Designing a helical minibinder against RimM: a review of the substitutions, one at a time

The target is the ribosome maturation factor RimM from Sphingomonadales, possibly one domain of the full sequence. RimM helps the small ribosomal subunit mature.

Target sequence: MRDRPVTLAAITGAHGVAGEVRLKLFGEGVAALKRYRAFNDSGDGSGLTVVKIKDDGKGGAIARFAEVPDRTAAEKLRGTALTVRRSELPSLPEGEYYHADLIGLPAVSTEGEMLGECIAVENFGAGDVIEIRKADGKKFMVPMKTEAVPEWTDERIVIEAAYADQ

The binder is an 84-residue helical minibinder.

Starting design: DALDELLERLKNFDFKASEKERLVQFHQILFMILSYAKEGRLSVDEFEQMVRLIVEAFRKIKNEEIQSYLDALERYFEEYKERR

Predicted complex (target, then binder):
């Protein structure tokens, strides 16, 4: 298990004059963020301690951090990713996954053929899609659904052969 | 190049295959388009033409997953256009 930073949101700009920021969320909704007391805690002074987080009603969130006292400070943080360590993420039920856990995994077909490496997880608006880079450098995408990806582990992703024939 | 590849895949699409097989083929075409777009290899005009072609070919197919992806592609194109 790699204990690296995992991005959960990005600051898109200031909200109001008291240091609140707007957040774009990456796939988990506001409730997922509220379990954490701090983000970006690498010990270098860039940590962001949560005072409050609230749903903005549009799929994003508004947050206040102790280190961000006013609008000027909030604006300077535009573009900042909010990260936690992989080890801080909750265990997931069977059949669920974090995007960070799939990236870098080898992909094999249901017939045993090595297909390549997962290099991205995307969502174009109709569910998650994984991108596989083959040994020859060519890429293909597979929907992250049981019919196409019947199994994955922390060691590899299994892709139905029909979806791998590209 | 991308448009030619799309046209070739549409020409070879087997509309008489099983529903499962048609869905697999549809995903392959859709994801080829999205791959070009993700890599920044499409002008707005090229992407618009490709969206029109795939929508024209598949909008009449009675499959909820296909229709959901077509709707998502159209929304993705609008966002792509706004960023350009």
């Amino acid at each position: 298990m790699r204990d690296r930073p995992v991005t959960l949101a990005a600051i898109t700009g200031a909200h109001g004059v008291a240091g609140e920021v707007r957040l774009k969320l990456f796939g988990e909704g506001v409730a997922a963020l509220k379990r954490y007391r701090a983000f970006n805690d690498s010990g270098d002074g860039s940590g962001l301690t949560v005072v409050k987080i609230k749903d903005d009603g549009k799929g994003g969130a508004i947050a206040r951090f102790a280190e961000v006292p006013d609008r000027t400070a909030a604006e300077k943080l535009r573009g900042t990713a909010l990260t936690v360590r992989r080890s801080e993420l909750p265990s997931l039920p069977e059949g669920e996954y974090y995007h960070a856990d799939l990236i870098g995994l080898p992909a094999v077909s249901t017939e045993g053929e090595m297909l390549g490496e997962c290099i991205a997880v995307e969502n174009f608006g109709a569910g998650d899609v994984i991108e596989i880079r083959k040994a020859d450098g060519k890429k293909f995408m597979v929907p992250m659904k049981t019919e196409a990806v019947p199994e994955w582990t922390d060691e590899r992703i299994v892709i139905e052969a029909a979806y791998a024939d590209q | 190049d991308a448009l030619d590849e799309l046209l070739e895949r549409l020409k070879n699409f087997d509309f008489k295959a099983s529903e499962k097989e048609r869905l697999v083929q549809f995903h392959q075409i859709l994801f080829m388009i999205l791959s070009y777009a993700k890599e920044g290899r499409l002008s707005v005009d090229e992407f618009e033409q490709m969206v029109r072609l795939i929508v024209e070919a598949f909008r009449k197919i009675k499959n909820e997953e296909i229709q959901s992806y077509l709707d998502a592609l159209e929304r993705y194109f609008e966002e792509y256009k706004e960023r350009r």

Structures and outcomes alike are computed here: better and worse reflect predicted interfaces, not measured affinities.

The starting design meets the target with two of its helices, helix 2 and helix 4. On helix 2, the binder's Phe31 sits on a greasy patch made by the target's Val129, Met141, Val142 and Pro143. Val24 and His27 lie beside the target's Tyr163, with Ala162 and Pro143 close by, and Gln28 reaches the backbone of Asp165 with a hydrogen bond while resting on Gln166. Further along, Leu34 covers the target's Phe124, and a charged stretch follows: Lys38 pairs with Glu122 and Glu131, while Glu39 pairs with Lys139 but also has Glu131 nearby. On helix 4, the binder's Glu65 pairs with the target's Lys145, Tyr69 touches Ala126, Ala72 sits against Gly125, and Tyr76 lies on Phe124. The target therefore offers a nonpolar centre with charged residues around it.

The first design carries F31L on helix 2. The Phe it replaces spans Val129, Met141, Val142 and Pro143 of the target. Computed binding goes up, and F31L is carried forward. Leu31 keeps Val129, Met141 and Val142 but gives up Pro143, while the binder's Gln28 gains a hydrogen bond to the backbone of Ala162. A likely reason is that the smaller, still nonpolar side chain suits this patch better than a bulky ring.

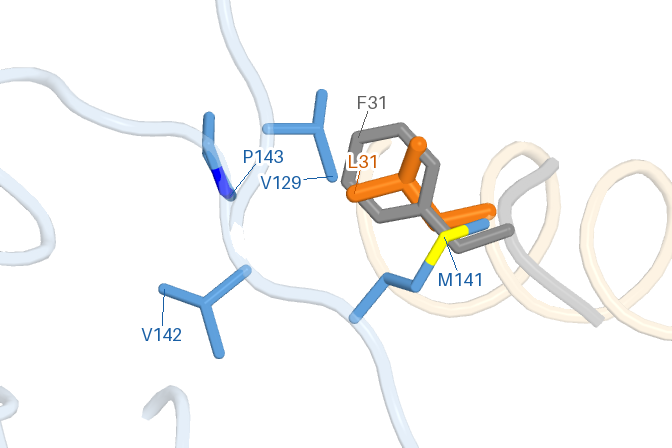
F31L, with the old Phe in gray, the new Leu in orange and the target's Val129, Met141, Val142 and Pro143 in blue. Throughout, dashed lines are the polar contacts of just the one model drawn; the text goes by what most predictions agree on, which may be fewer bonds.

Position 31 is changed again with L31K, replacing the Leu that now rests on Val129, Met141 and Val142. The design underperforms in silico by a large margin, so the best design so far keeps Leu31. The model no longer places the binder reliably, so there are no new contacts to read. The probable cause is a positive charge put where the target offers mostly nonpolar side chains.

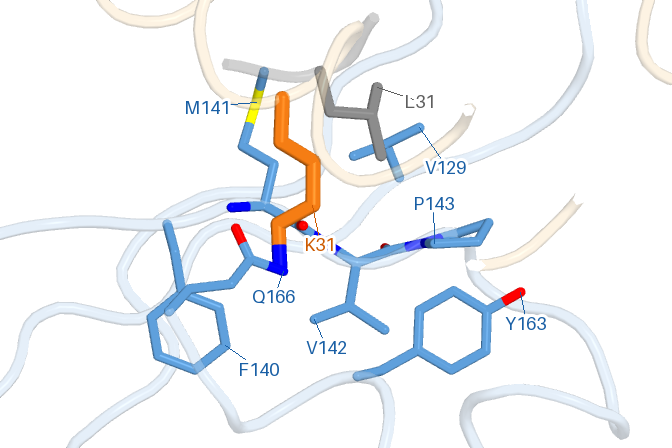
L31K, laid onto the earlier design's pose, near the target's Val129, Met141, Val142, Pro143 and Tyr163.

On helix 4, E65V removes a Glu that lies against the target's Lys145 and forms a salt bridge with it. The substitution is predicted to be very harmful and is not kept. Val65 holds no lasting contact with the target. Val has no charge to offer Lys145, and losing that pairing probably accounts for at least part of the drop.

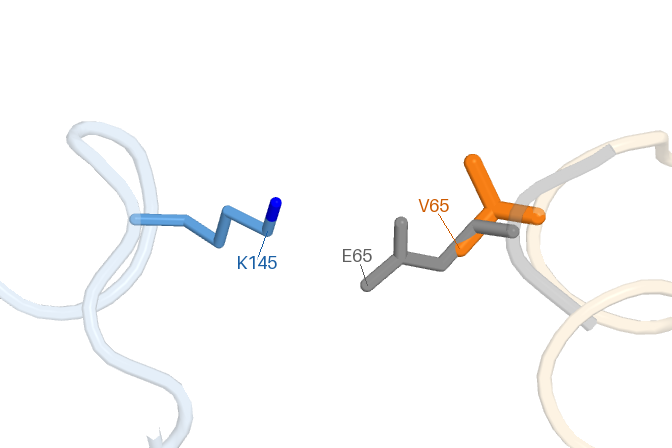
E65V, beside the target's Lys145.

Y69W exchanges one aromatic residue on helix 4 for a larger one. Tyr69 touches only Ala126 of the target. The new design outperforms the best design so far in silico and takes its place, now carrying F31L and Y69W. Trp69 still covers Ala126 and also reaches Val129, so the gain plausibly comes from the larger nonpolar surface.

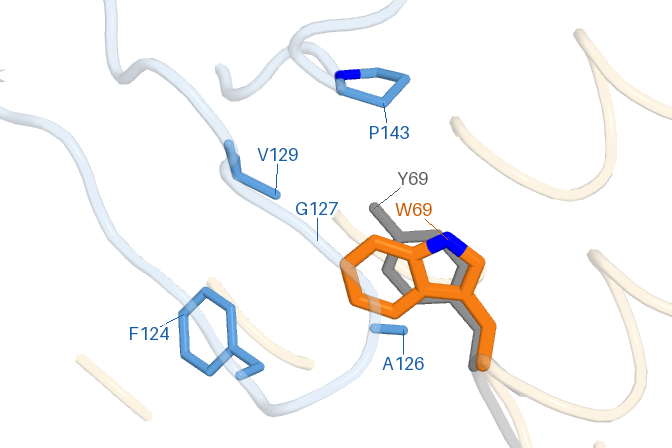
Y69W, among the target's Phe124, Ala126, Gly127, Val129 and Pro143.

K38E reverses a charge on helix 2. Lys38 lies along the target's Glu122 and forms salt bridges with Glu122 and Glu131. Computed binding hardly moves, and Lys38 stays. Glu38 now has the like charge of Glu122 close by, but it also rests on Phe124, and the binder's Ser35 picks up Met141. These new nonpolar contacts may make up for the lost pairing, though the contacts do not settle the matter.

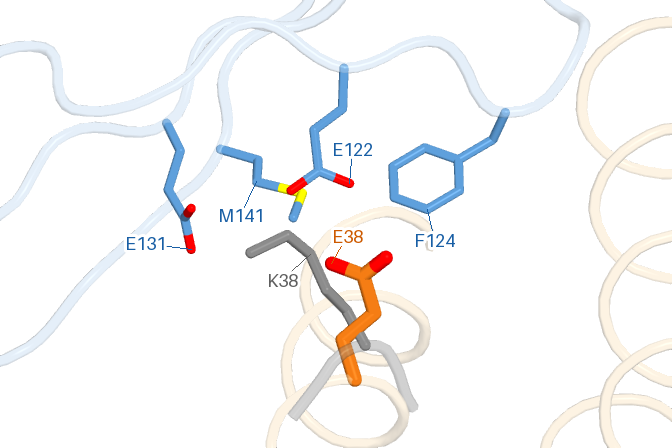
K38E, near the target's Glu122, Phe124, Glu131 and Met141.

R75N shortens a side chain on helix 4. Arg75 makes a hydrogen bond to the backbone of the target's Gly125. The substitution is predicted to be harmless, with no real change either way, and is not carried forward. Asn75 makes no lasting contact, which suggests that the lost hydrogen bond adds little to the prediction.

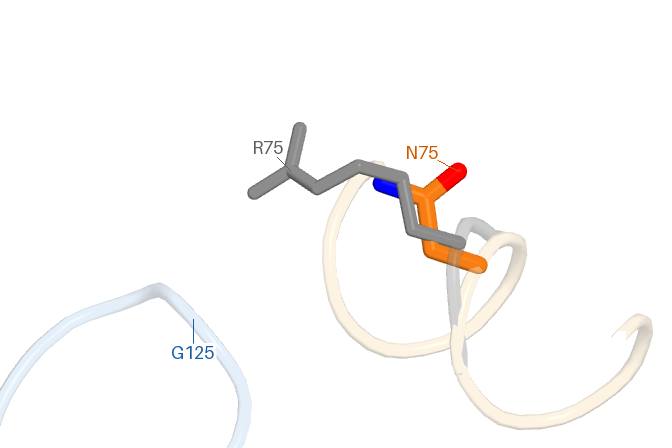
R75N, next to the target's Gly125.

W69Q takes out the Trp on helix 4 that covers the target's Ala126 and Val129. It is predicted to impair binding severely, and Trp69 is retained. The interface is no longer modelled with confidence, so Gln69 cannot be assigned contacts. Gln is polar and lacks the aromatic surface that both Tyr and Trp bring to this nonpolar spot, which is the likely reason.

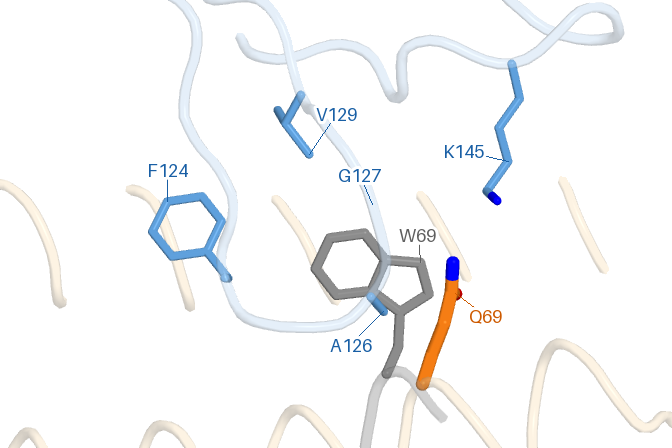
W69Q, near the target's Phe124, Ala126, Gly127, Val129 and Lys145.

L34A trims the helix 2 side chain that covers the target's Phe124. Computed binding goes down sharply, and the best design so far is unchanged. Here too the model finds no dependable arrangement. Ala is nonpolar like Leu but much smaller, so the loss probably reflects missing bulk against Phe124.

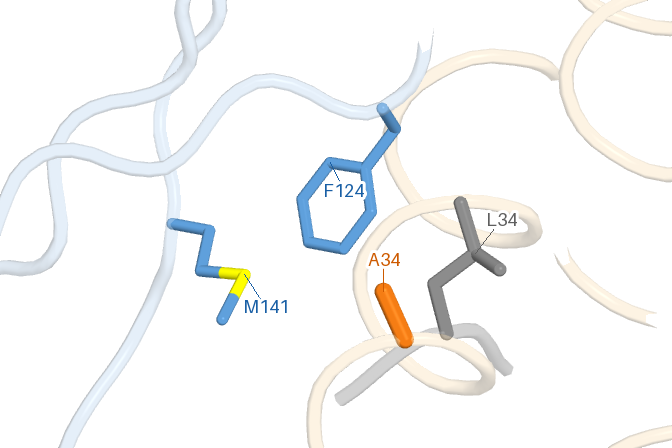
L34A, near the target's Phe124 and Met141.

E65Y tests an aromatic side chain at position 65, where Glu lies on the target's Lys145 and pairs with its charge. The design underperforms in silico, though by less than E65V did, and Glu65 stays. Tyr65 still lies against Lys145 but has no negative charge for it, and the binder's His27 loses a hydrogen bond to Tyr163. With both alternatives falling short, the salt bridge looks like the part that matters.

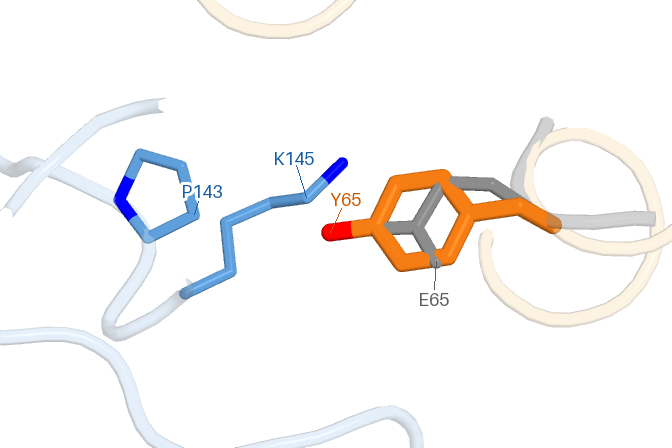
E65Y, with the target's Pro143 and Lys145.

S35L puts a nonpolar side chain on helix 2 in place of a Ser that only grazes the target's Met141. This is predicted to improve binding, and the best design so far now carries F31L, Y69W and S35L. Leu35 lies against Met141 and Lys139. The binder's Lys38 gives up its salt bridge with Glu122 in this model, yet the added nonpolar contact seems to be worth more.

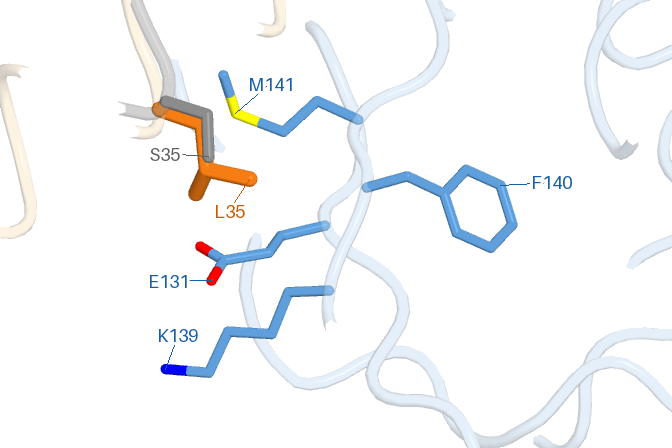
S35L, near the target's Glu131, Lys139, Phe140 and Met141.

A72Y enlarges a small residue on helix 4, where Ala72 sits against the target's Gly125. Computed binding falls, and Ala72 remains. Tyr72 touches both Phe124 and Gly125, and the binder's Lys38 regains its salt bridge with Glu122, but the binder's Tyr76 comes off Phe124. One plausible reading is that the bulky ring crowds a place that suits a small side chain.

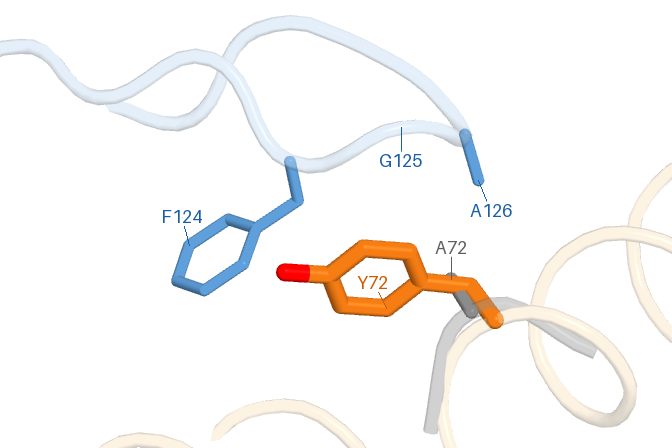
A72Y, near the target's Phe124, Gly125 and Ala126.

H27E brings a negative charge to helix 2. His27 rests on the target's Pro143 and Tyr163 and has a hydrogen bond to Tyr163. The result is about level with the best design so far, which keeps His27. Glu27 holds on to Tyr163 and forms a salt bridge with Lys145, and Gln28 gains a hydrogen bond to the backbone of Tyr163. Against that, the binder's Glu65 no longer lies on Lys145, and Trp69 leaves Phe124. The gains and losses may simply cancel.

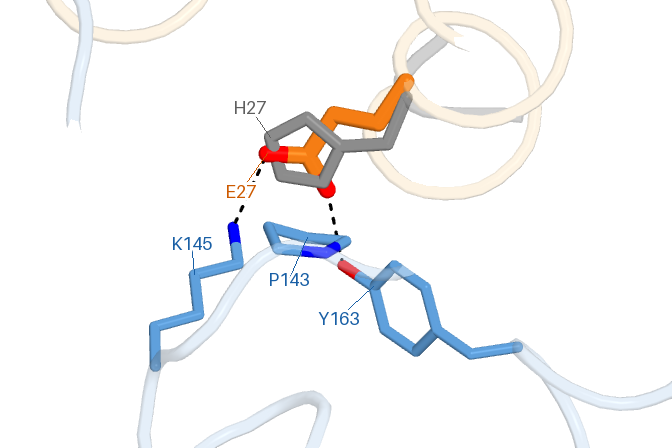
H27E, with the target's Pro143, Lys145 and Tyr163.

Q67N alters a helix 4 residue that has no lasting contact with the target. The prediction stays essentially where it was, and the substitution is not adopted. Asn67 does not touch the target either, although the binder's Trp69 loses its contact with Phe124. Swapping one polar side chain for a similar one away from the interface would be expected to matter little.

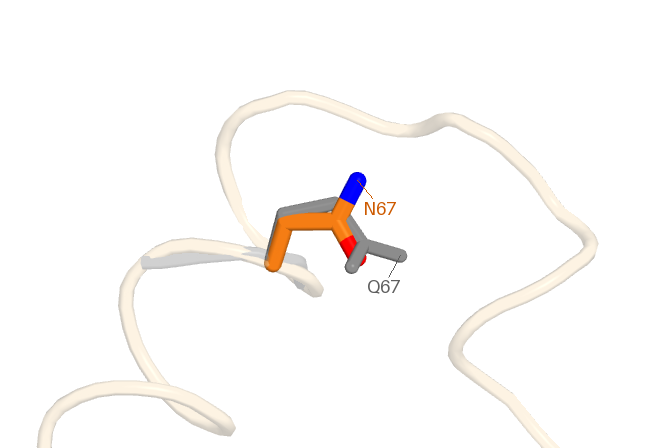
Q67N, with no target residue close enough to be drawn.

L30I is another substitution away from the target, this time on helix 2, where Leu30 makes no lasting contact. It is predicted to be neither helpful nor harmful, and Leu30 stays. Ile30 makes no contact of its own. The two side chains are alike in size and polarity, which fits the flat result.

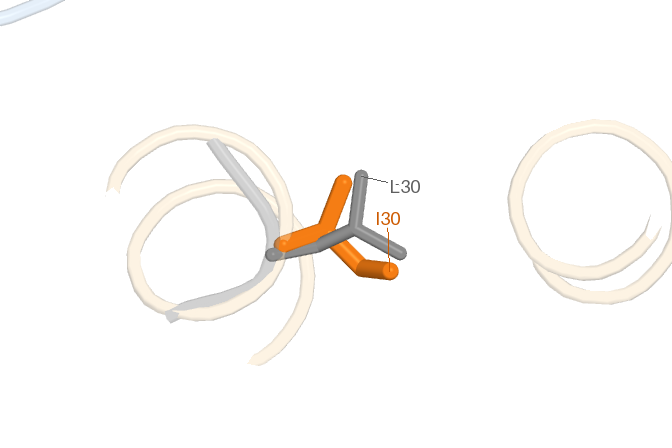
L30I, with no target residue close enough to be drawn.

Y76W swaps the aromatic residue of helix 4 that lies on the target's Phe124. Predicted binding is practically the same, so Tyr76 is kept. Trp76 covers Phe124 as Tyr did, while the binder's Trp69 loses its own contact with that residue. One aromatic side chain appears to do the job here about as well as the other.

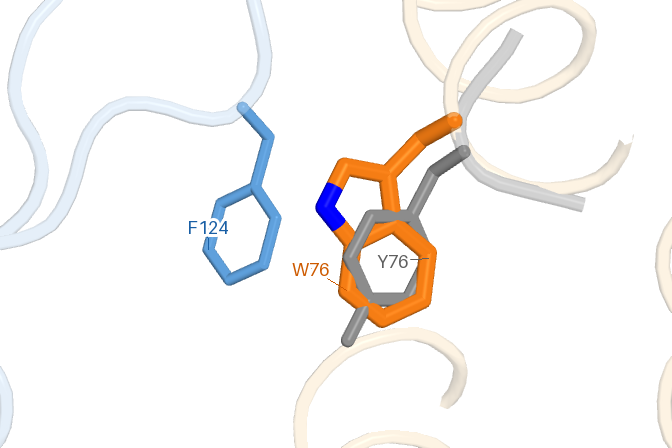
Y76W, against the target's Phe124.

L31V comes back to the nonpolar patch on helix 2, where Leu31 touches Val129, Met141 and Val142. The design is predicted to bind less well, and Leu31 holds its place. Val31 meets Met141 and Pro143 but no longer Val129 or Val142. Val is nonpolar too, but smaller, and probably fills the patch less completely.

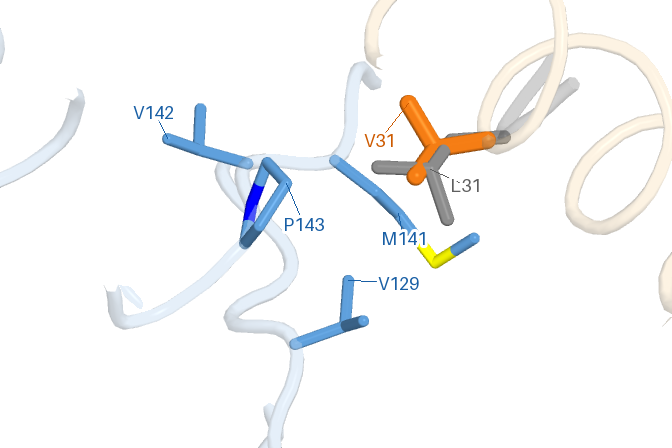
L31V, near the target's Val129, Met141, Val142 and Pro143.

K38S removes the charge at position 38, where Lys lies along the target's Glu122 and pairs with Glu131. Computed binding neither rises nor falls appreciably, and the best design so far still has Lys38. Ser38 has no lasting contact with the target. Since K38E was also neutral, the pairings made by Lys38 seem to count for little in the prediction.

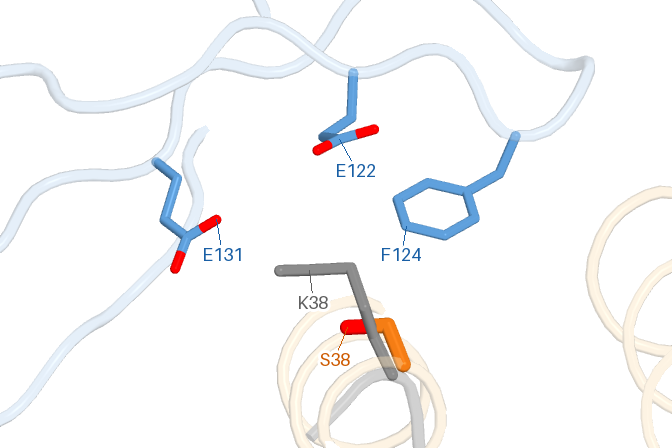
K38S, near the target's Glu122, Phe124 and Glu131.

A72W puts the largest aromatic side chain at position 72, where Ala sits on the target's Gly125. The substitution is predicted to be harmful, and Ala72 stays. Trp72 touches Phe124 and Gly125 and adds a hydrogen bond to the backbone of Phe124. Lys38 regains its salt bridge with Glu122 but no longer lies along it, and Tyr76 again leaves Phe124. As with A72Y, extra contact at this position comes with a poorer prediction, and bulk is the likeliest culprit.

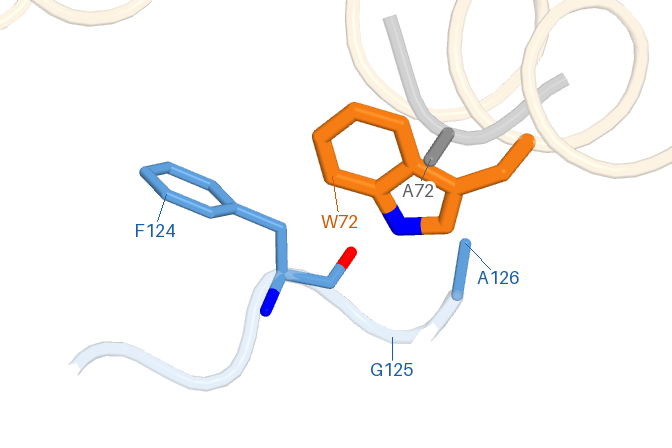
A72W, near the target's Phe124, Gly125 and Ala126.

The overall best is therefore the starting design with F31L, Y69W and S35L, and its computed binding is far above that of the start.

Best design: DALDELLERLKNFDFKASEKERLVQFHQILLMILLYAKEGRLSVDEFEQMVRLIVEAFRKIKNEEIQSWLDALERYFEEYKERR

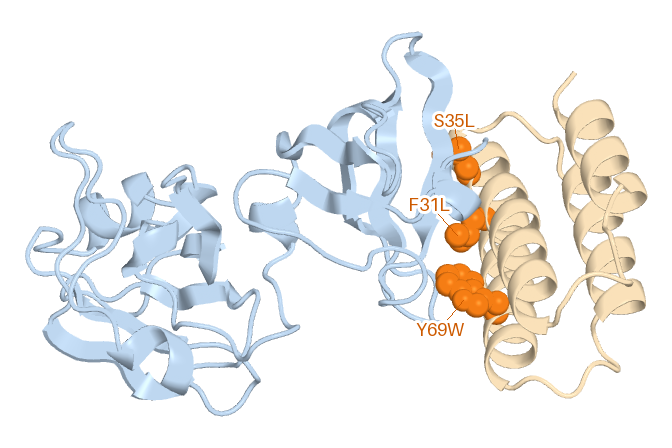
The whole complex, with the target in pale blue, the binder in pale orange and the side chains that differ from the start as orange spheres.

What the predictions favor for this target is a nonpolar core with one well-placed negative charge beside it. At position 31, facing Val129, Met141 and Val142, they favor Leu: Phe and Val do less well, and Lys is far worse. Position 35 gains from a nonpolar side chain, with Leu preferred over Ser beside Met141 and Lys139. Position 34 needs more bulk than Ala against Phe124, though no other replacement for Leu was tried. At position 69, near Ala126 and Val129, a large aromatic is favored, Trp ahead of Tyr, while polar Gln does great harm.

Position 65 calls for Glu opposite Lys145, since neither Val nor Tyr makes up for the missing charge. Position 72 should stay small against Gly125, because Tyr and Trp both lower the prediction despite touching more of the target. Position 76 accepts either Tyr or Trp on Phe124.

Other places leave more freedom. Lys, Glu and Ser perform about alike at position 38, as do His and Glu at 27 and Arg and Asn at 75, so these are reasonable sites to adjust for other needs. The swaps at 30 and 67, away from the target, were also neutral, but each was a mild change and says little about bolder ones. Above all, the predictions advise against polar or charged side chains at the centre of the nonpolar patch, against trimming the residues that fill it, and against judging a substitution by the number of contacts it adds.